Engineer: The target is an ArsR/SmtB family metalloregulator, a transcription factor from Solirubrobacterales, possibly just one domain of it.

Target sequence: MPHPSEHRSLSAPLEREEGDRIAEAMSAFTAPSRVRLLYALVAGESTVEELAVAAEVSATVASQQLRVLRQLGAVAVRRDGRHAFYRLRDHHMADLLAAVRNHAEHDRYSQGTTADVATEGASA

The starting design is an 87-residue minibinder: SEMSAEDFLEFLENVAQFFLEDEEYGVPYEDFSEEERKEFIDILIDYFIKLKKAEEEGLSDEELDKIEAERKAAQKKLIDKVKERNQ

Modelled complex:
Amino acid sequence: MPHPSEHRSLSAPLEREEGDRIAEAMSAFTAPSRVRLLYALVAGESTVEELAVAAEVSATVASQQLRVLRQLGAVAVRRDGRHAFYRLRDHHMADLLAAVRNHAEHDRYSQGTTADVATEGASA
Amino acid sequence: SEMSAEDFLEFLENVAQFFLEDEEYGVPYEDFSEEERKEFIDILIDYFIKLKKAEEEGLSDEELDKIEAERKAAQKKLIDKVKERNQ
Repeated sequence: MPHPSEHRSLSAPLEREEGDRIAEAMSAFTAPSRVRLLYALVAGESTVEELAVAAEVSATVASQQLRVLRQLGAVAVRRDGRHAFYRLRDHHMADLLAAVRNHAEHDRYSQGTTADVATEGASA
Repeated sequence: SEMSAEDFLEFLENVAQFFLEDEEYGVPYEDFSEEERKEFIDILIDYFIKLKKAEEEGLSDEELDKIEAERKAAQKKLIDKVKERNQ
């Protein structure tokens, strides 16, 4: 299913292999620890230690994830002497993450459709 | 899924715009063709897949450097192409 603006391109079936890659990237990006780290940053600036606790990973892993997010333009770092404070790069990124969270929370409470909850099998 | 594919691709387009505009090479984002924007989004997708593998294996700074260098090189090629058209 092509996502890019419908008004621009018709990215039809050629995307099967691309669709698989997109799904894998989504899985990588939405890993629970990365999502927790990103949403901790929505709340405000944080040090790597604080983010490691929020993401439930070691400080080393948190630091490496932050380097990745910085390279993607999702986070910025401000240095105050010897301390590094990470933040979402700007309000556009924060707004996008907030919108995504609102959609996810709404879908969970709606529970009428199970499409969002993959293998819900024995759903409650 | 957890985050819809549409939401994720919109996020990647936002990231692509920030990268391409932040380089300040004097190239407006609108000068990148739709194909070039999709190409950069594909580069970002590849970047995440490589990161997932590296993170699962104990990501090292050396592996990060390689993955970042690959993304930067692909980005530079796109920017250089547009700059040549505008120069």

How does it sit?

Analyst: Every structure and binding outcome here is a computer prediction, with nothing measured. The binder uses three helices. From the first, Phe8 and Phe11 cover a hydrophobic patch around target Phe29. From the second, Ile45, Phe48 and Ile49 surround target Ala25, while Glu55 pairs with target Arg34. The third brings acidic side chains to target Arg67.

Engineer: Take that as the reference, replaced only when a variant beats it. What do R37D, I49D and R71N together do to binding?

Analyst: They are predicted to impair it severely, and the variant finds no reliable placement. In the reference, binder Arg37 has no steady partner, Ile49 lies against target Arg21, Glu24 and Ala25, and binder Arg71 hydrogen-bonds to target Gln71. Putting a carboxylate in place of Ile49, beside an acidic residue, is a plausible cost, but the mutations can't be separated.

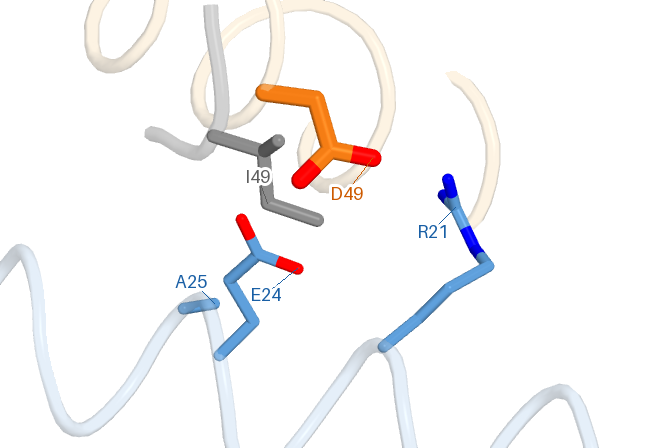
I49D laid onto the earlier pose near target Arg21, Glu24 and Ala25, with the old side chain gray, the new one orange and target residues blue. Each close-up shows one of several predicted models, with close polar atoms joined by dashes; some don't hold up in repeat predictions, and the text doesn't count them.

Engineer: Would F8Y, F48V and L64I, one in each helix, be a gain or a loss?

Analyst: A predicted loss, again without a dependable pose. Binder Phe8 and Phe48 both meet target Ala25 and Phe29 in the reference, and Leu64 rests on target Gln64 and Arg67. Tyrosine adds a hydroxyl to a greasy patch and valine removes a ring, so either might contribute.

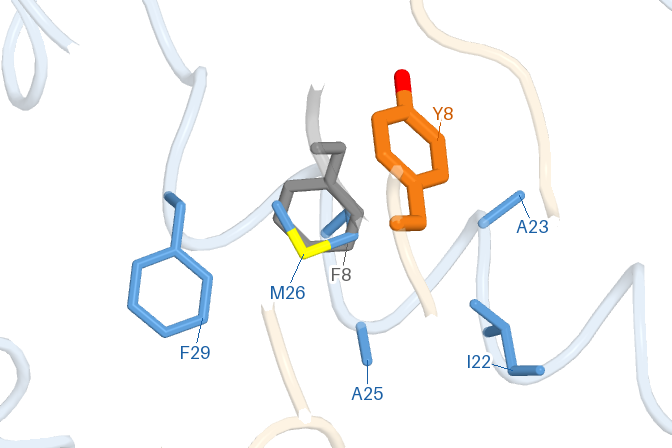
F8Y beside target Ala25, Met26 and Phe29.

Engineer: Should I expect E2P, A5D and F8Q, near the binder's N-terminus, to boost binding?

Analyst: Yes, a boost is predicted, and this becomes the reference. Binder Pro2 grazes target His103, where glutamate had no steady contact, and Asp5 gives up alanine's faint touch on target Met26. Gln8 keeps target Met26 but leaves Ala25 and Phe29. The pose shifts, bringing binder Phe11 and Leu12 onto that methionine. Removing the ring may let the first helix settle differently, though no single mutation can take the credit.

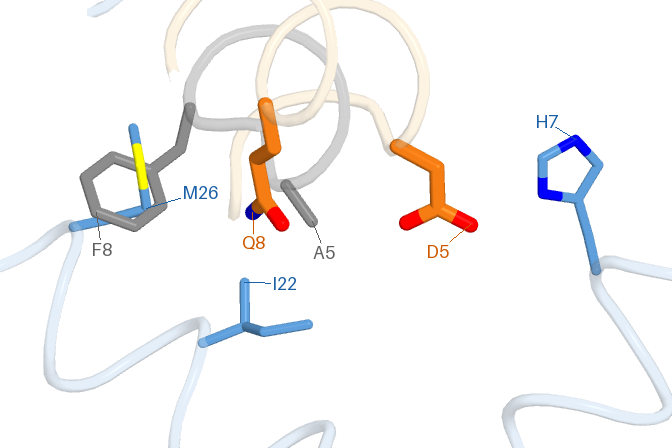
F8Q and A5D, with the old binder laid onto the new pose, near target His7, Ile22 and Met26.

Engineer: Would swapping the reference for the S1A variant improve our hit?

Analyst: No, the prediction is a major setback. Binder Ser1 only brushes target His103, and Ala1 makes a backbone hydrogen bond to it. Farther along, binder Asn14 loses its hydrogen bond to target His92. The contacts don't really explain so large a drop.

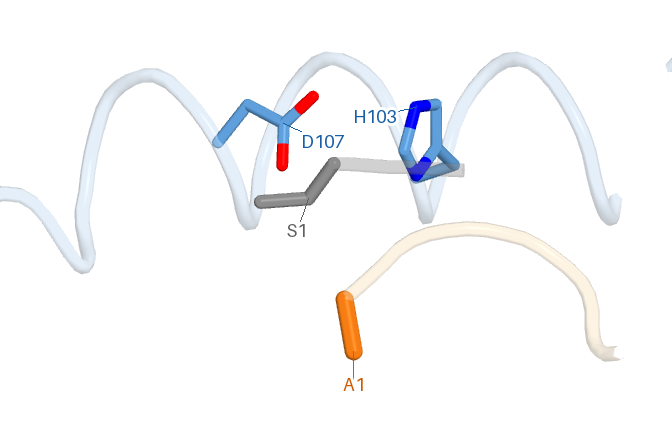
S1A, with the old binder laid onto the new pose, near target His103 and Asp107.

Engineer: Explain what N14D, in the first helix, does to binding.

Analyst: It impairs predicted binding. Binder Asn14 leans on target His92 and hydrogen-bonds to it, whereas Asp14 lies against target Leu96 instead. Binder Phe18 also leaves target Arg89. The histidine may suit a neutral amide, which can both donate and accept hydrogen bonds, while leucine offers a carboxylate nothing to pair with.

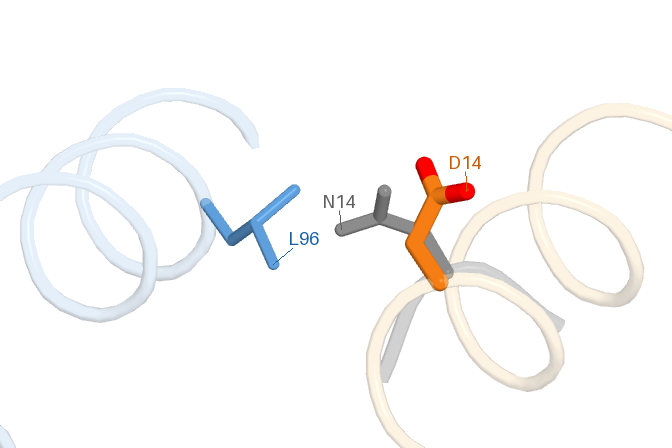
N14D, with the old binder laid onto the new pose, beside target Leu96.

Engineer: Is F11I, in the same helix, a gain or a loss?

Analyst: A large predicted loss. Binder Phe11 spans target Met26, Phe29, Met93 and Leu96. Isoleucine keeps only the target's Met26 and Leu96, and binder Asn14 comes away from target His92. The shorter, branched side chain apparently can't fill the pocket as the flat ring does.

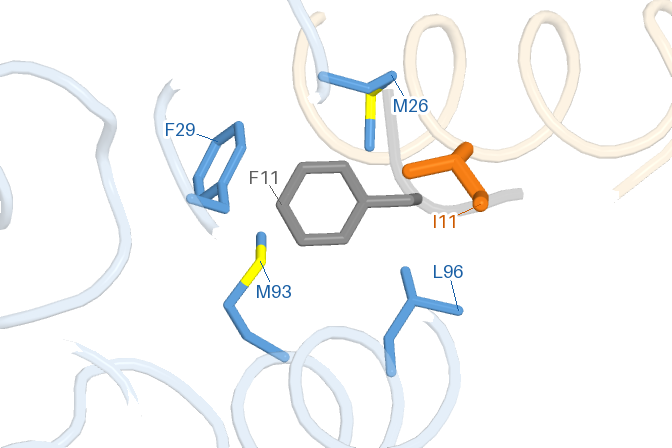
F11I among target Met26, Phe29, Met93 and Leu96.

Engineer: Should I expect a boost from I45L in the second helix?

Analyst: No, expect a steep decline. Leucine retains isoleucine's contacts with target Arg21 and Ala25 and adds target Ile22. However, binder Phe11 loses target Met93, and binder Asn14 loses target His92. I infer that the different branching nudges the first helix off its own partners.

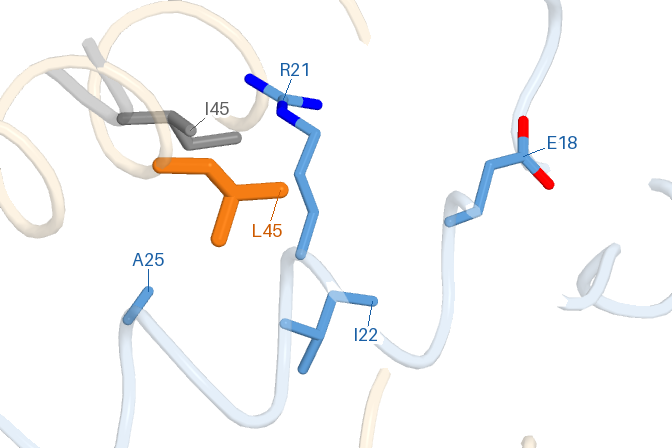
I45L near target Glu18, Arg21, Ile22 and Ala25.

Engineer: Would moving to the Q8H variant improve our hit?

Analyst: No, it is a serious predicted setback. Binder Gln8 rests on target Met26, but with histidine no convincing complex forms. The phenylalanine and tyrosine designs also trail the glutamine one, although they differ elsewhere too. A flexible side chain may fit here better than a ring.

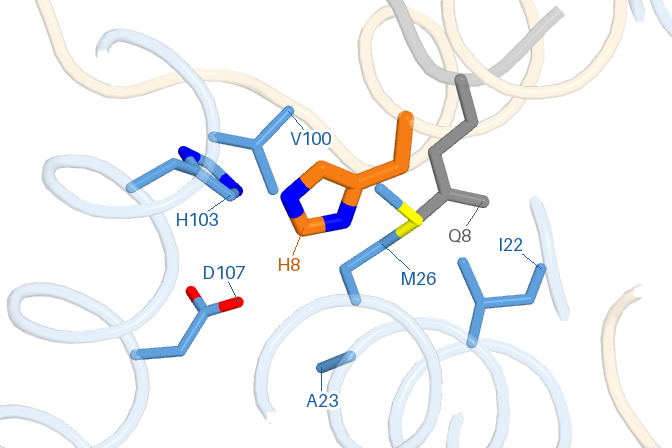
Q8H near target Ile22, Met26, Val100 and His103.

Engineer: What do F18Y, D42E and F48W do to binding?

Analyst: They weaken it in the prediction. Binder Tyr18 gains a hydrogen bond to target Arg89 but drops phenylalanine's contact with target Asp90. Glu42 keeps aspartate's salt bridge to target Arg21, yet comes near the like charge of target Glu18. Trp48 preserves phenylalanine's contacts and hydrogen-bonds to the backbone of target Leu72. Repulsion or extra bulk could outweigh those new bonds.

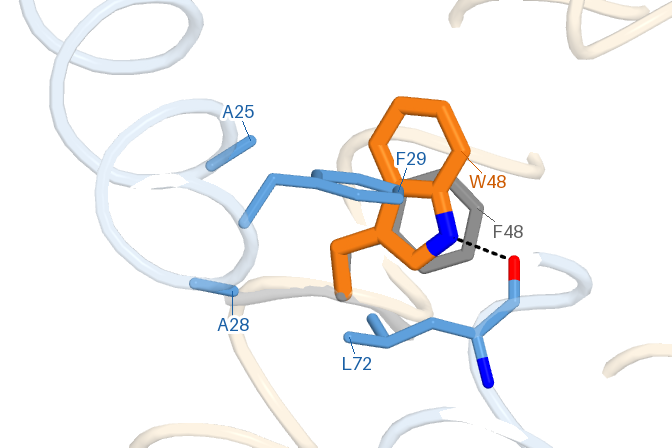
F48W among target Ala25, Ala28, Phe29 and Leu72.

Engineer: Would P2L, N14D and F19E amount to a gain or a loss?

Analyst: A heavy computed loss, with a shifted pose. Binder position 2 trades a light touch on target His103 for one on Asp107, and Asp14 again abandons target His92. Binder Phe19 covers target Leu72 and Gly73, while Glu19 only skims target Gln71 and Leu72. N14D is unfavorable alone, and a charge by that leucine may add to the cost.

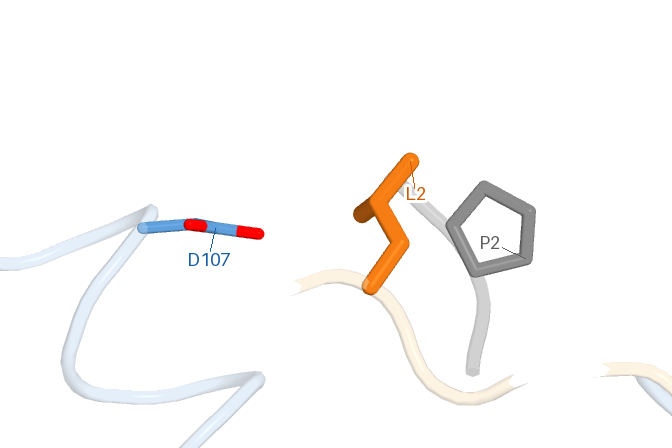
P2L, with the old binder laid onto the new pose, near target Asp107.

Engineer: Should I expect D46Y, L51F and K53E, all in the second helix, to boost binding?

Analyst: No, expect a decline. Binder Tyr46 forfeits aspartate's salt bridge to target Arg21. Phe51 keeps target Gln71 but loses leucine's contact with target Leu72. Glu53 puts a negative charge near target Glu24, which lysine lightly touches. Each could plausibly hurt, and none is isolated.

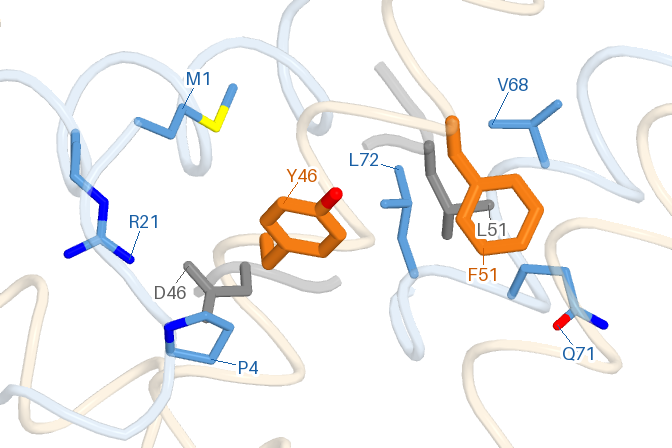
L51F and D46Y near target Arg21, Val68, Gln71 and Leu72.

Engineer: Would replacing the reference with the S1P and F48L variant be an improvement?

Analyst: No, a predicted setback. Binder Pro1 brushes target His103, as serine does, and also Asp107. Leu48 keeps phenylalanine's partners, target Ala25, Phe29 and Leu72, but binder Phe19 slips off target Gly73 and Leu51 off target Gln71. Leucine may fill the space less well, though position 1 is sensitive too.

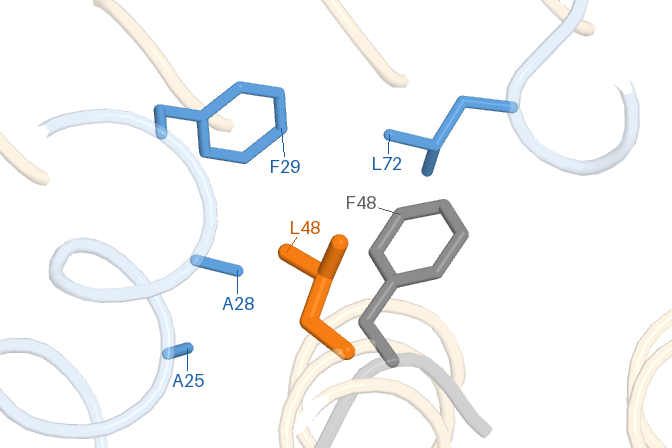
F48L among target Ala25, Ala28, Phe29 and Leu72.

Engineer: Explain what I45L does when paired with K53R.

Analyst: The pair impairs predicted binding. Binder Leu45 again adds target Ile22, while the first helix loses target Met93 and the hydrogen bond to target His92. Binder Arg53 turns lysine's faint contact with target Glu24 into a salt bridge. The drop is smaller than with I45L alone, so that bridge may compensate in part.

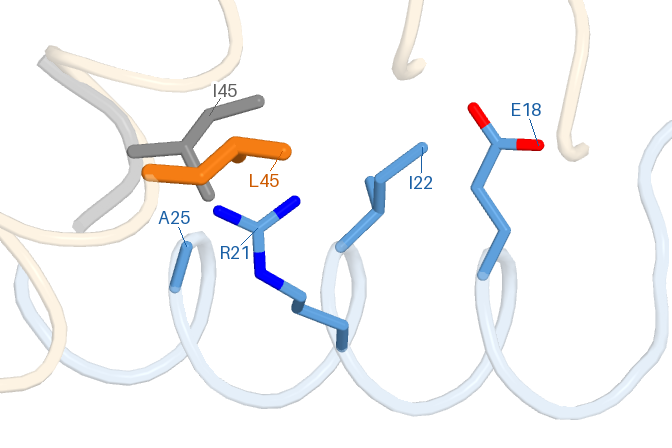
I45L beside target Glu18, Arg21, Ile22 and Ala25.

Engineer: And F11W, gain or loss?

Analyst: A predicted loss, though milder than with isoleucine. Binder Trp11 holds target Met26, Phe29 and Leu96 but misses phenylalanine's contact with Met93, and binder Asn14 loses its bond to target His92. The pocket seems to prefer a ring, with phenylalanine the closest fit.

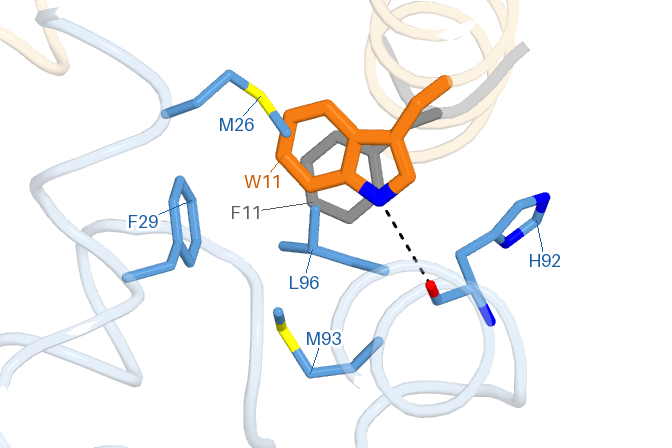
F11W among target Met26, Phe29, His92, Met93 and Leu96.

Engineer: Should I expect D61N and E68Y, in the third helix, to boost binding?

Analyst: No, expect a sharp decline, with no trustworthy pose. In the reference, binder Asp61 forms a salt bridge with target Arg67, and Glu68 just reaches target Gln71. Both mutations remove negative charge, which this arginine-bearing face probably needs, but their shares are unknown.

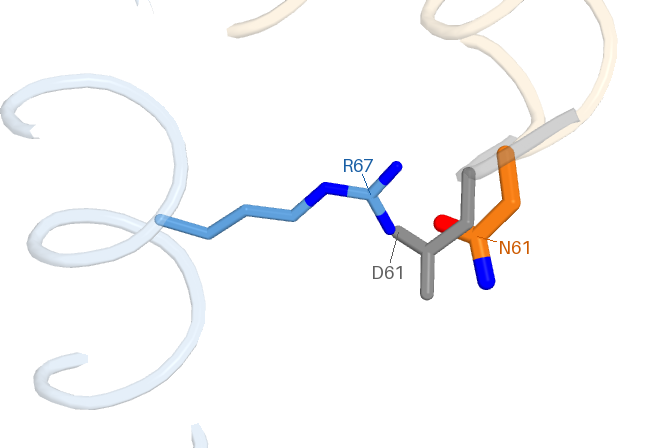
D61N laid onto the earlier pose, near target Arg67.

Engineer: Would switching to the E55D variant improve our hit?

Analyst: Yes, a large predicted improvement, and it becomes the reference. Binder Asp55, in the second helix, keeps glutamate's salt bridge to target Arg34 and its contact with target Val68. Elsewhere, binder Leu9 gains target Ile22, and Asp65 hydrogen-bonds to target Gln71. Delivering the same charge on a shorter side chain may let the binder seat more snugly.

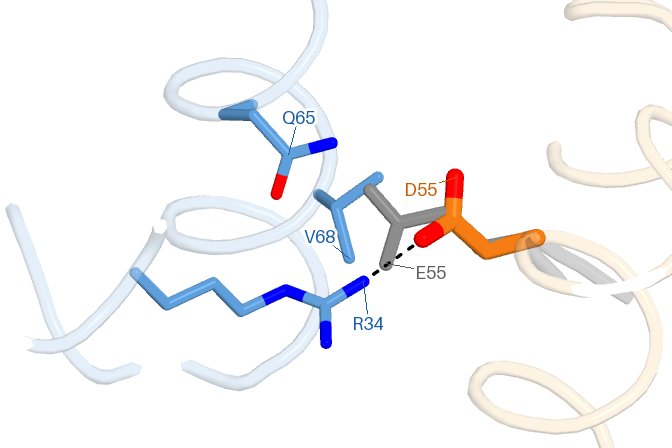
E55D near target Arg34, Gln65 and Val68.

Engineer: What do V15I and F18D, in the first helix, do to binding?

Analyst: They enhance predicted binding, so both carry forward into the reference. Binder Ile15 extends valine's light touch on target Leu72 to Gly73 and Met93. Asp18 turns phenylalanine's contact with target Arg89 into a salt bridge, and binder Glu21 pairs with that arginine too. This attraction may outweigh Asp18's closeness to target Asp90, though the isoleucine could also contribute.

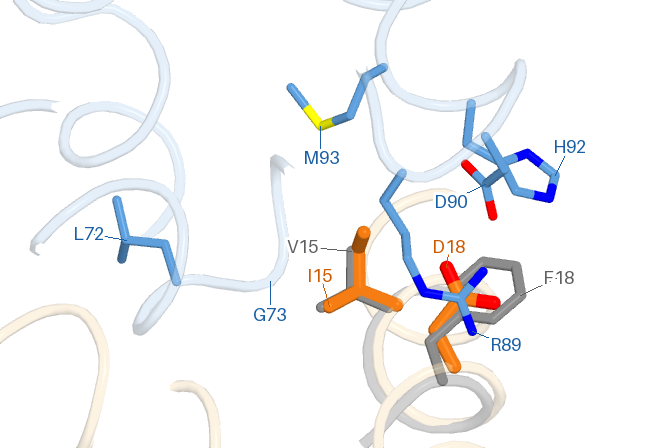
F18D and V15I near target Leu72, Gly73, Arg89, Asp90 and Met93.

Engineer: Would I15L with D18N be a gain or a loss?

Analyst: Neither, as predicted binding is about level, so the reference stays. Binder Leu15 exchanges isoleucine's glancing contacts for a firmer one with target Phe29. Asn18 still lies against target Arg89 without the salt bridge, and replaces the repulsion from target Asp90 with a hydrogen bond. These trades may cancel.

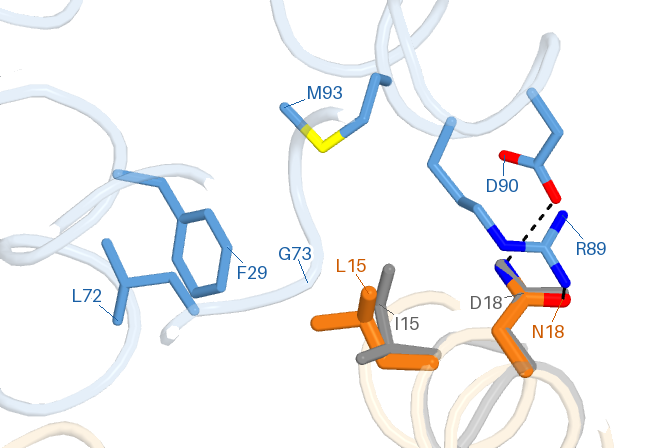
D18N and I15L near target Phe29, Leu72, Arg89, Asp90 and Met93.

Engineer: Which design comes out best overall?

Analyst: The one carrying E2P, A5D, F8Q, V15I, F18D and E55D. Its modelled interface is confident, and its predicted binding is far better than the start's.

Its sequence is: SPMSDEDQLEFLENIAQDFLEDEEYGVPYEDFSEEERKEFIDILIDYFIKLKKADEEGLSDEELDKIEAERKAAQKKLIDKVKERNQ

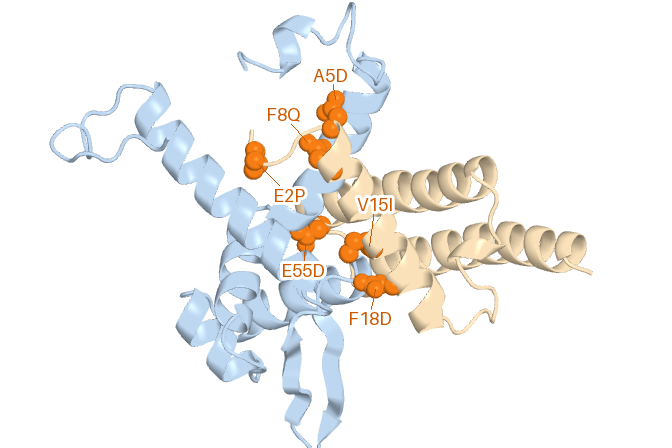
The whole final complex, with the target pale blue, the binder pale orange and side chains that differ from the start as orange spheres.

Engineer: So what does this target want from a binder?

Analyst: The predictions favor a closely fitted hydrophobic center. Binder Phe11 fills the pocket formed by target Met26, Phe29, Met93 and Leu96. Binder Ile45, Phe48 and Ile49 surround target Ala25, and Phe19 and Leu51 cover target Leu72. Beside them, flexible binder Gln8 lies on target Met26, and neutral Asn14 hydrogen-bonds to target His92.

Around the rim they favor complementary charge: the short Asp55 for target Arg34, Asp61 and Asp65 for target Arg67, acidic residues near target Arg89, and the binder's Lys52 and Lys53 for target Glu24. Binder positions 15 and 18 allow some variation, at least when changed together.

They argue against resizing Phe11, or putting leucine at binder position 45, histidine at 8, aspartate at 14 or alanine at 1. Less certainly, since those mutations come in groups, they disfavor altering Phe48, adding charge to the hydrophobic center and stripping acids from the third helix.